The target was a DUF538 family protein from seed plants (Spermatophyta), possibly a single domain of it.

Target sequence: MSKLTEEIKSRAEIYHGDEVCQVKSKELLKEIALPNGLLPLKDIEECGYDRESGYVWLKQKKSYTHKFDKIGKLVSYANEVTALVEKGKIKKLSGVKTKELLLWISLNEIFVEDPSTGNITFKTPSGLYRSFPVSAFEIEDKSNVKEI

Starting nanobody (VHH), numbered sequentially along the chain rather than by an antibody scheme: DVQLVESGGGLVQAGGSLRVSCAASGRTSSIYAMGWFRQAPGKEREFVAAILWKDDRTYYADSVKGRFTISRDSAKNTVYLQMNSLKPEDTAVYYCAAKPPEDYVFGRRPSFYDYWGQGTQVTVSS

Predicted starting complex, target first:
């Protein structure tokens, strides 16, 4: 086992169970200035976050495919999703795919380059990218209170 | 408050086995996770193993995985560490630790754990 992997494990904050992991994943996304609906996993068994390296993981019971209605896209989340996070960016993303036509294509980065644009970018390992409104990935988490 | 008392330490030959125990008493309803740490002379206290109190999910340091087993007896509020295939580098004082359910976070650093026992010496001779 590599020393770096053991150091990440030793530093990480670890959470068990869906309820706390749902809260903590949304808190993390807010902390790095990304929309809170990017990781709509179901039945999360465990999640962890090493603040020093930015390494995160989420383990769910089953893979799950989510439809982002505002953009009409299907995104598949594997049993384990891992990444390195930093302000405004998720990189080295593993376990996430989007459907383009008839093919599932891996995503390896998600980022907001310029917050003033209101856009978020999804990038594949091959360098192909697409941008969407940040609002398409926001969910209401305050007792259904609506802005007027 | 939770009180923790370790027992079962001793001298053992390399390749041998030993089981240490940690009995919890007091407000044991405030235990979320229990863990074992060890400290060799001149070194920092390091994580060995942990168990979540409710569902018995276990975690191990890579250096002991496959050799050590953490378990518990819920009726006795006791946690065990079965140590097999012992090596001289396993020589240390072994500490039992307990984590209350605050924030439902746990981890492998000593700072995650609020209650500690006095330790039990394990010595592995070559």
């Amino acid at each position: 086992m590599s020393k770096l992997t053991e150091e990440i494990k030793s530093r990480a904050e670890i959470y068990h169970g869906d309820e706390v992991c749902q809260v903590k994943s949304k808190e993390l996304l807010k902390e790095i200035a990304l929309p809170n609906g990017l990781l709509p996993l179901k039945d999360i068994e465990e999640c962890g976050y090493d603040r020093e390296s930015g390494y995160v993981w989420l383990k769910q019971k089953k893979s799950y495919t989510h439809k982002f209605d505002k953009i009409g896209k299907l995104v598949s989340y594997a049993n384990e999703v891992t990444a390195l996070v930093e302000k405004g960016k998720i990189k080295k993303l593993s376990g996430v795919k989007t459907k383009e036509l008839l093919l599932w294509i891996s995503l390896n980065e998600i980022f907001v380059e310029d917050p003033s644009t209101g856009n978020i970018t999804f990038k594949t390992p091959s360098g192909l990218y697409r941008s969407f409104p940040v609002s398409a990935f926001e969910i209401e988490d305050k007792s259904n209170v609506k802005e007027i | 408050d939770v009180q923790l008392v370790e027992s079962g330490g001793g001298l053992v030959q390399a390749g041998g086995s030993l089981r240490v125990s940690c009995a919890a008493s007091g407000r044991t309803s405030s235990i979320y996770a229990m863990g074992w740490f060890r400290q060799a002379p001149g070194k920092e206290r390091e994580f060995v193993a942990a168990i979540l109190w409710k569902d018995d999910r276990t975690y191990y340091a890579d250096s002991v995985k496959g050799r050590f087993t953490i378990s518990r007896d819920s009726a006795k509020n006791t946690v065990y560490l079965q140590m097999n295939s012992l090596k001289p580098e396993d020589t240390a004082v072994y500490y039992c630790a307990a984590k209350p359910p605050e924030d439902y976070v746990f981890g492998r650093r000593p700072s995650f754990y609020d209650y500690w026992g006095q330790g039990t010496q394990v010595t592995v001779s070559s």

All structures and binding outcomes described here were computed, and none was measured.

The first mutant, Y32D+R57K+R109L, changed one residue in each of the nanobody's three binding loops, CDR1, CDR2 and CDR3. The starting design served as the reference, the best design so far, but its position on the target was too uncertain to assign contacts to these residues. Computed binding went down. The mutant had no reliable placement either, and the mutations were discarded.

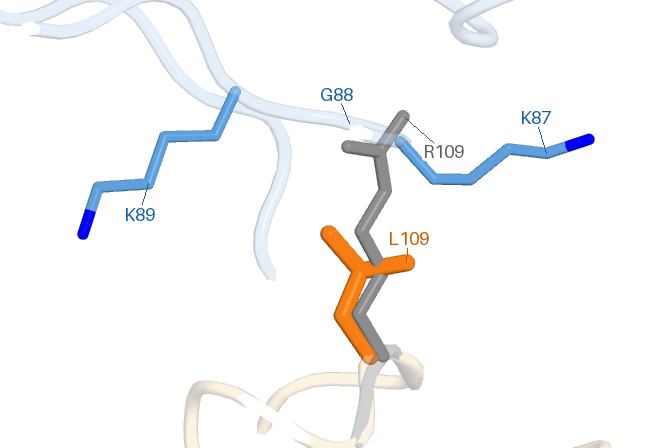
R109L near target K87, G88 and K89, with the earlier binder overlaid on the new pose, the old side chain in gray, the new one in orange and target residues in blue. Only one of the repeated predictions is pictured each time, with dashes for its possible hydrogen bonds; a bond that most other predictions lack is treated as absent in the text.

L52V shortened a hydrophobic side chain in CDR2 whose partners on the target were unknown. The mutation was expected to reduce affinity. Valine has less reach than leucine, but with the binding mode unresolved, no lost contact could be identified.

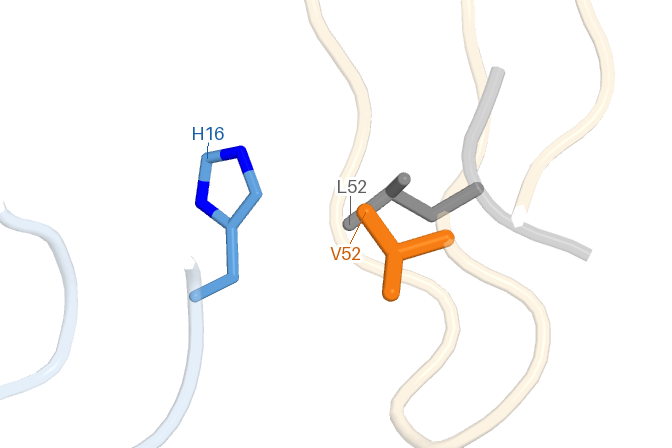
L52V with target H16.

Y32R replaced an aromatic CDR1 residue, also without assigned contacts, with a flexible, positively charged one. Again computed binding went down, and the model offered no dependable geometry to explain it.

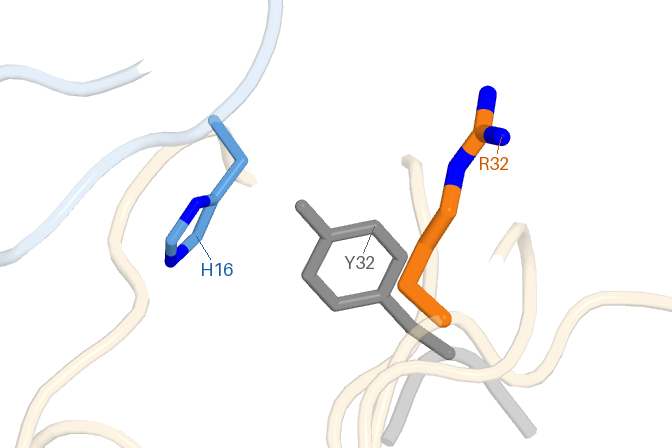
Y32R with target H16.

In CDR3, R109N+F112R removed a positive charge at one position and introduced one in place of a ring at another. Neither original residue had an established partner. The pair was expected to reduce affinity, and the complex remained ill defined.

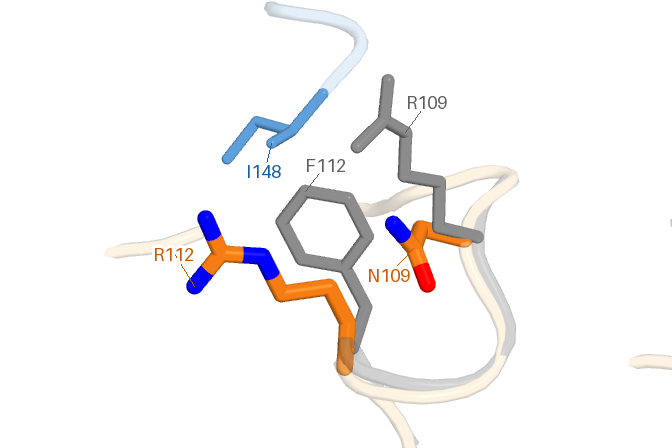
R109N+F112R near target I148, with the earlier binder overlaid on the new pose.

R57T+G107Y put a short polar residue in CDR2 and a bulky ring in place of a CDR3 glycine, both at sites with no known contacts. Computed binding fell. Replacing glycine can restrict a loop, but the uncertain structure could not show which mutation was costly.

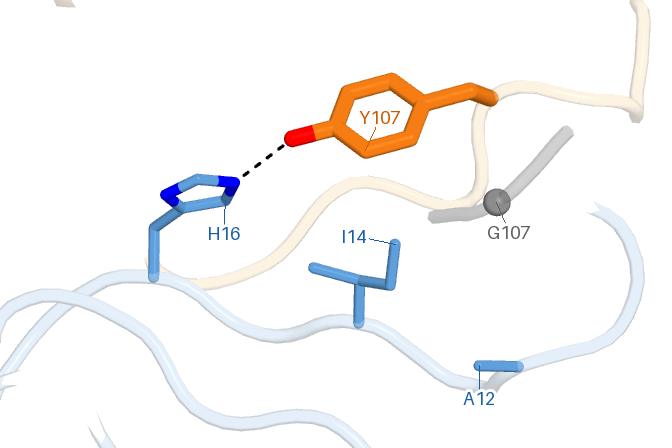
G107Y with target A12, I14 and H16.

F106I+G107M+R109Q altered three closely spaced CDR3 residues whose contacts were likewise undetermined. This mutant was predicted to have lower affinity than the reference and did not settle on any one site.

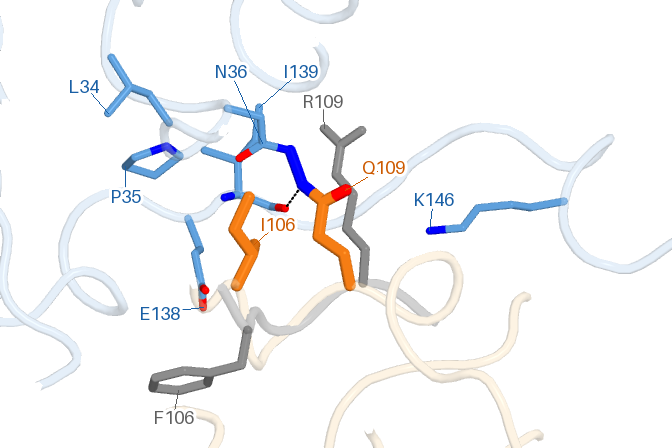
F106I+R109Q near target L34, P35, N36, E138, I139 and K146, with the earlier binder overlaid on the new pose.

G107K changed the same glycine on its own, still with no partner assigned to it. Computed binding went down, and the placement stayed unclear. Tyrosine, methionine and lysine at this position had now all appeared in losing mutants, which suggested that the loop needed glycine's small size or backbone freedom, although only lysine was tested alone.

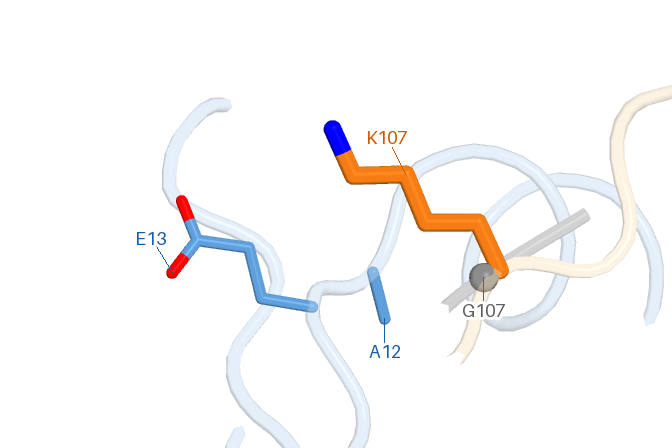
G107K with target A12 and E13.

Y59D+Y104D+R108L exchanged a tyrosine in CDR2 and another in CDR3 for aspartates and removed a CDR3 arginine. What these residues touched could not be determined. The combination was expected to reduce affinity and produced no trustworthy contacts to interpret. The starting design remained the reference.

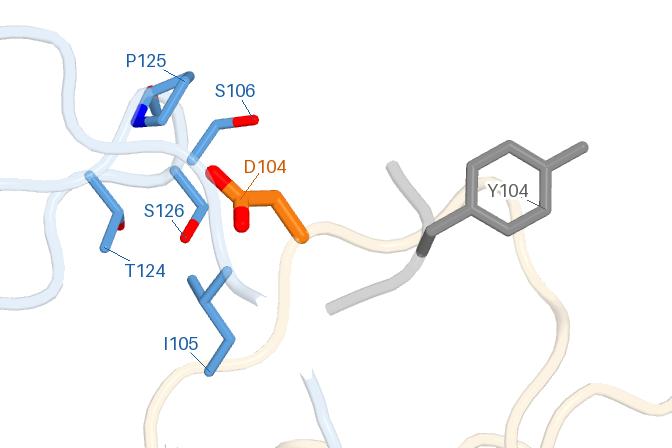
Y104D near target I105, S106, T124, P125 and S126, with the earlier binder overlaid on the new pose.

R57Y replaced the CDR2 arginine, which had no assigned contacts, with tyrosine. Computed binding went up sharply, and the nanobody now took a well-defined position on the target. Y57 packed against target H16 and E45 and formed a hydrogen bond with target E46. Tyrosine probably suited this spot because it offered a rigid, flat surface to the histidine and a hydroxyl to the carboxylate. Lysine and threonine, tried earlier alongside other mutations, had no such ring. This mutant became the reference.

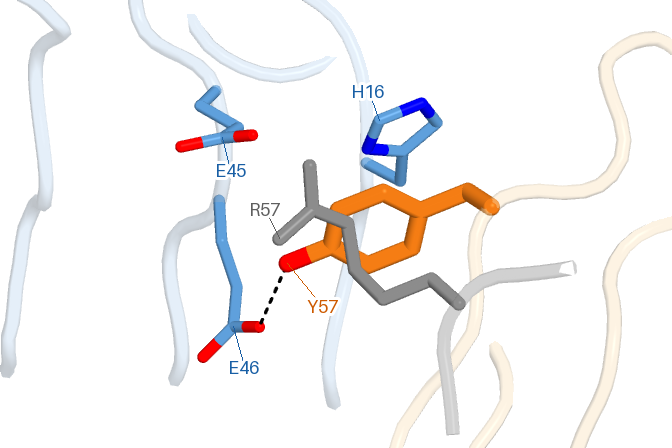
R57Y with target H16, E45 and E46.

D55E+Y104E+F106L was built on that design. In the reference, D55 of CDR2 hydrogen-bonded to target H16, and Y104 of CDR3 packed against V20 in a target helix. F106 lay against I14 and Y15 in a target strand and made a backbone-to-backbone hydrogen bond with I14. The mutant was expected to reduce affinity greatly and was rejected.

E55 kept the hydrogen bond, and L106 kept both interactions with I14 but lost Y15. E104 only grazed target I14, Y15 and V20. Elsewhere, binder Y59 lost its packing on target I14, and binder R108 lost a salt bridge to target E6. A carboxylate was plausibly a poor cover for hydrophobic V20, though the three mutations could not be separated.

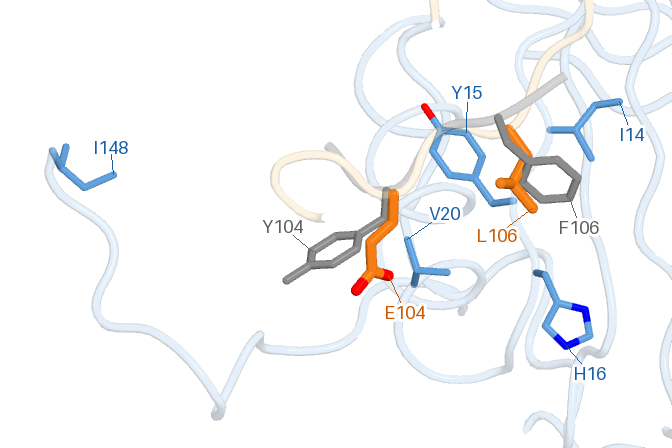
F106L+Y104E with target I14, Y15, H16, V20 and I148.

D55R reversed the charge of the CDR2 residue that hydrogen-bonded to target H16. Computed binding dropped steeply, so aspartate was retained. R55 made only glancing contact with target H16, G17 and V20, and a salt bridge between binder framework residue D62 and target K9 disappeared. The long, positive side chain probably fitted poorly beside the histidine and disturbed the interface beyond its own position.

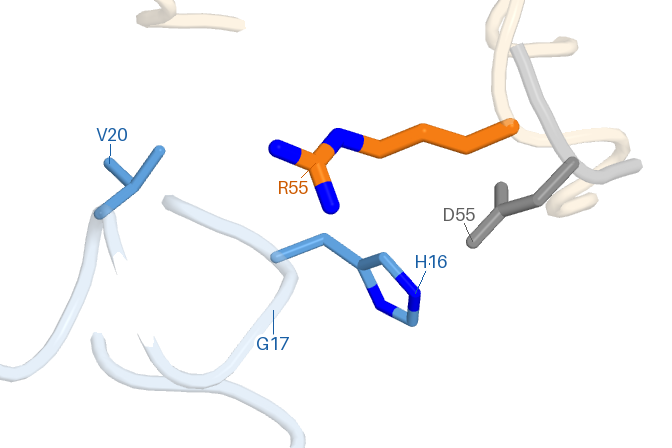
D55R with target H16, G17 and V20.

V105N+R108E changed two CDR3 residues. V105 had packed against target E13 and Y15. R108 had rested on target K9 and S10, forming a salt bridge with E6 but also sitting close to the positive charge of K9. The pair was expected to enhance affinity, and this mutant became the reference.

N105 preserved the packing and added a hydrogen bond to the backbone of target I14, something a valine side chain cannot do. E108 still lay against K9 and S10, without the salt bridge or the like-charge pairing, and binder F106 gained contact with target H16. The extra hydrogen bond and relief of repulsion were both plausible causes, but neither was tested alone.

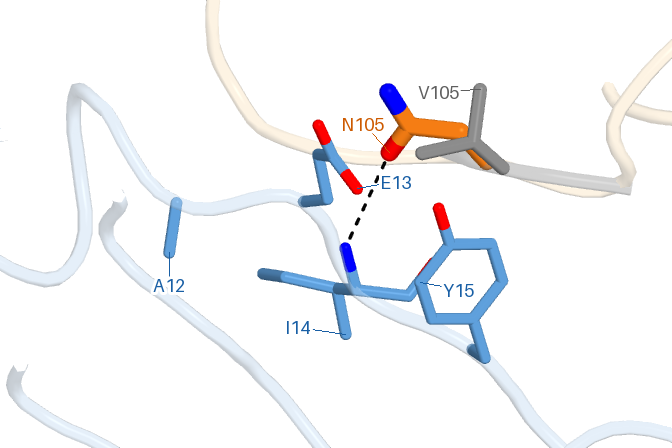
V105N with target A12, E13, I14 and Y15.

In K54S+Y104K+F106I, the CDR2 lysine being replaced had no persistent contact with the target. Y104 had packed on target V20, and F106 on I14, Y15 and H16, in addition to its backbone bond with I14. Computed binding went up, and all three mutations were carried into the new reference.

S54 likewise made no lasting contact. K104 maintained the packing on V20, presumably through the hydrocarbon part of its side chain, which is longer than in the aspartate and glutamate tried there before. I106 kept only the packing and backbone bond with I14, and binder D55 lost its hydrogen bond to target H16. These contacts did not explain the gain. They did show that a ring at 106 and the D55 bond were dispensable in this background, so the loss of that bond alone might not have accounted for the D55R result.

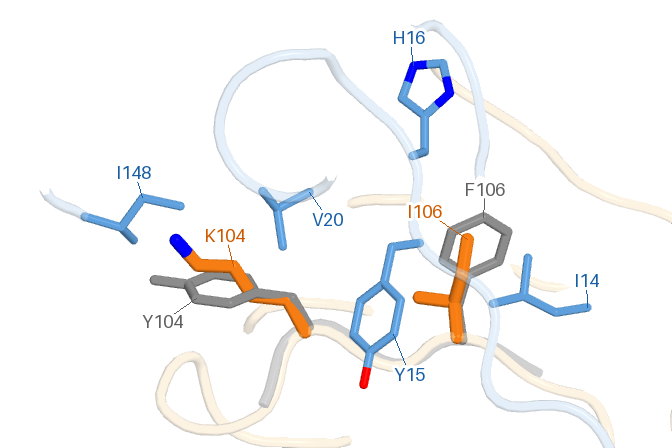
F106I+Y104K with target I14, Y15, H16, V20 and I148.

L52W+P100G+D103P enlarged a CDR2 residue and changed the backbone flexibility of CDR3 at two points. L52 had packed against target H16, D103 had just brushed target Y15, and P100 had no consistent contact. A large reduction in affinity was predicted, and the reference was kept.

W52 reached both Y15 and H16, while G100 and P103 made no stable contacts. The nanobody shifted on the target, pulling K104 off target V20 and N105 off target E13. Binder D62 also moved away from the like charge of target E6, evidently too small a benefit to compensate. The bulky tryptophan, a reshaped CDR3 or both could have caused the shift.

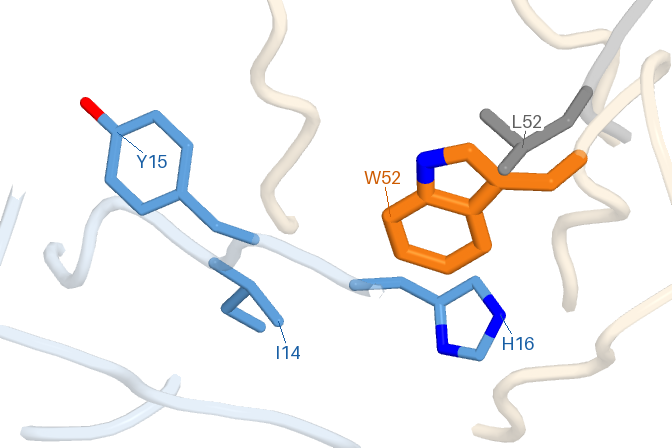
L52W with target I14, Y15 and H16.

Y32F removed only the hydroxyl from the CDR1 tyrosine, which made marginal contact with target H16. Computed binding went down, and the mutation was dropped. F32 had no regular contact with the target. The hydroxyl might have supported the contact or the neighboring loops, but so faint an interaction did not clearly explain the loss.

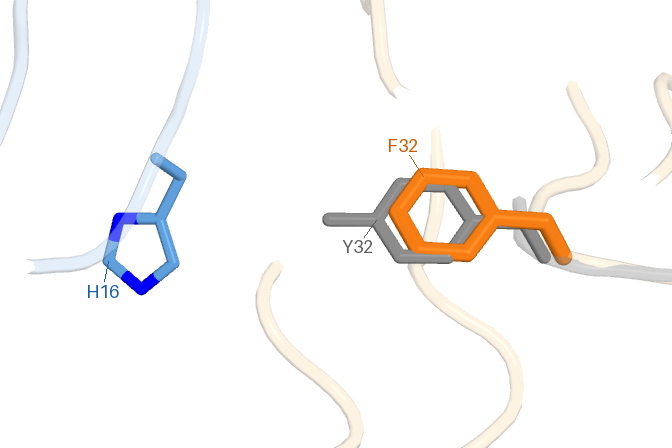
Y32F with target H16.

The best design overall carried K54S+R57Y+Y104K+V105N+F106I+R108E. It had a confidently modelled interface, and its computed binding was far above that of the starting nanobody.

Final sequence: DVQLVESGGGLVQAGGSLRVSCAASGRTSSIYAMGWFRQAPGKEREFVAAILWSDDYTYYADSVKGRFTISRDSAKNTVYLQMNSLKPEDTAVYYCAAKPPEDKNIGERPSFYDYWGQGTQVTVSS

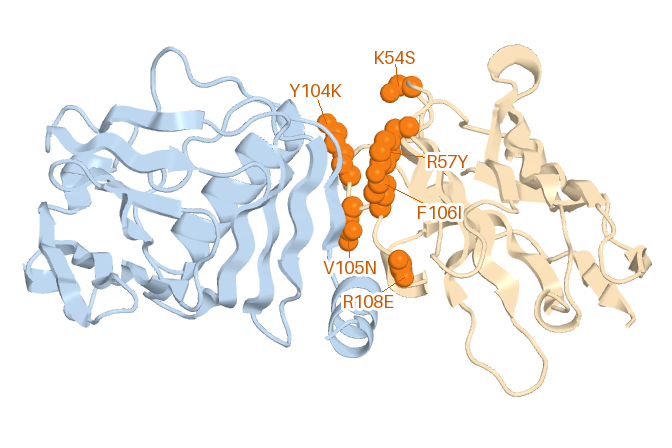
The final complex, with the target in pale blue, the binder in pale orange and the side chains that differ from the start as orange spheres.

The predictions favored a binder that engaged the target strand from E13 to H16 with both CDR2 and CDR3. Target H16 was covered by binder L52 and Y57. The tyrosine gave the only gain traced to a single mutation, although its hydrogen bond to target E46 was not among the final contacts. Target I14 took hydrophobic packing from Y59 and I106, and its backbone accepted pairing with the backbone of residue 106 and a hydrogen bond from a small amide residue, N105, which also lay against E13 and Y15.

Around this core, the favored design placed a long side chain, K104, on target V20 and an aromatic one, F112, on target A12 and E13. Binder E108 rested on target S10, and R109 packed against target R11 while forming a salt bridge with target E52. Binder D62 remained near target E6, a possible source of repulsion that no mutation addressed directly.

Single mutations argued against arginine at binder position 55 and, in the unsettled starting design, against valine at 52 and lysine at 107. Tyrosine was preferred to every replacement tried at 32. With less certainty, because they came in combinations, the predictions also disfavored acidic residues at 104, tryptophan at 52, and moving proline from position 100 to 103.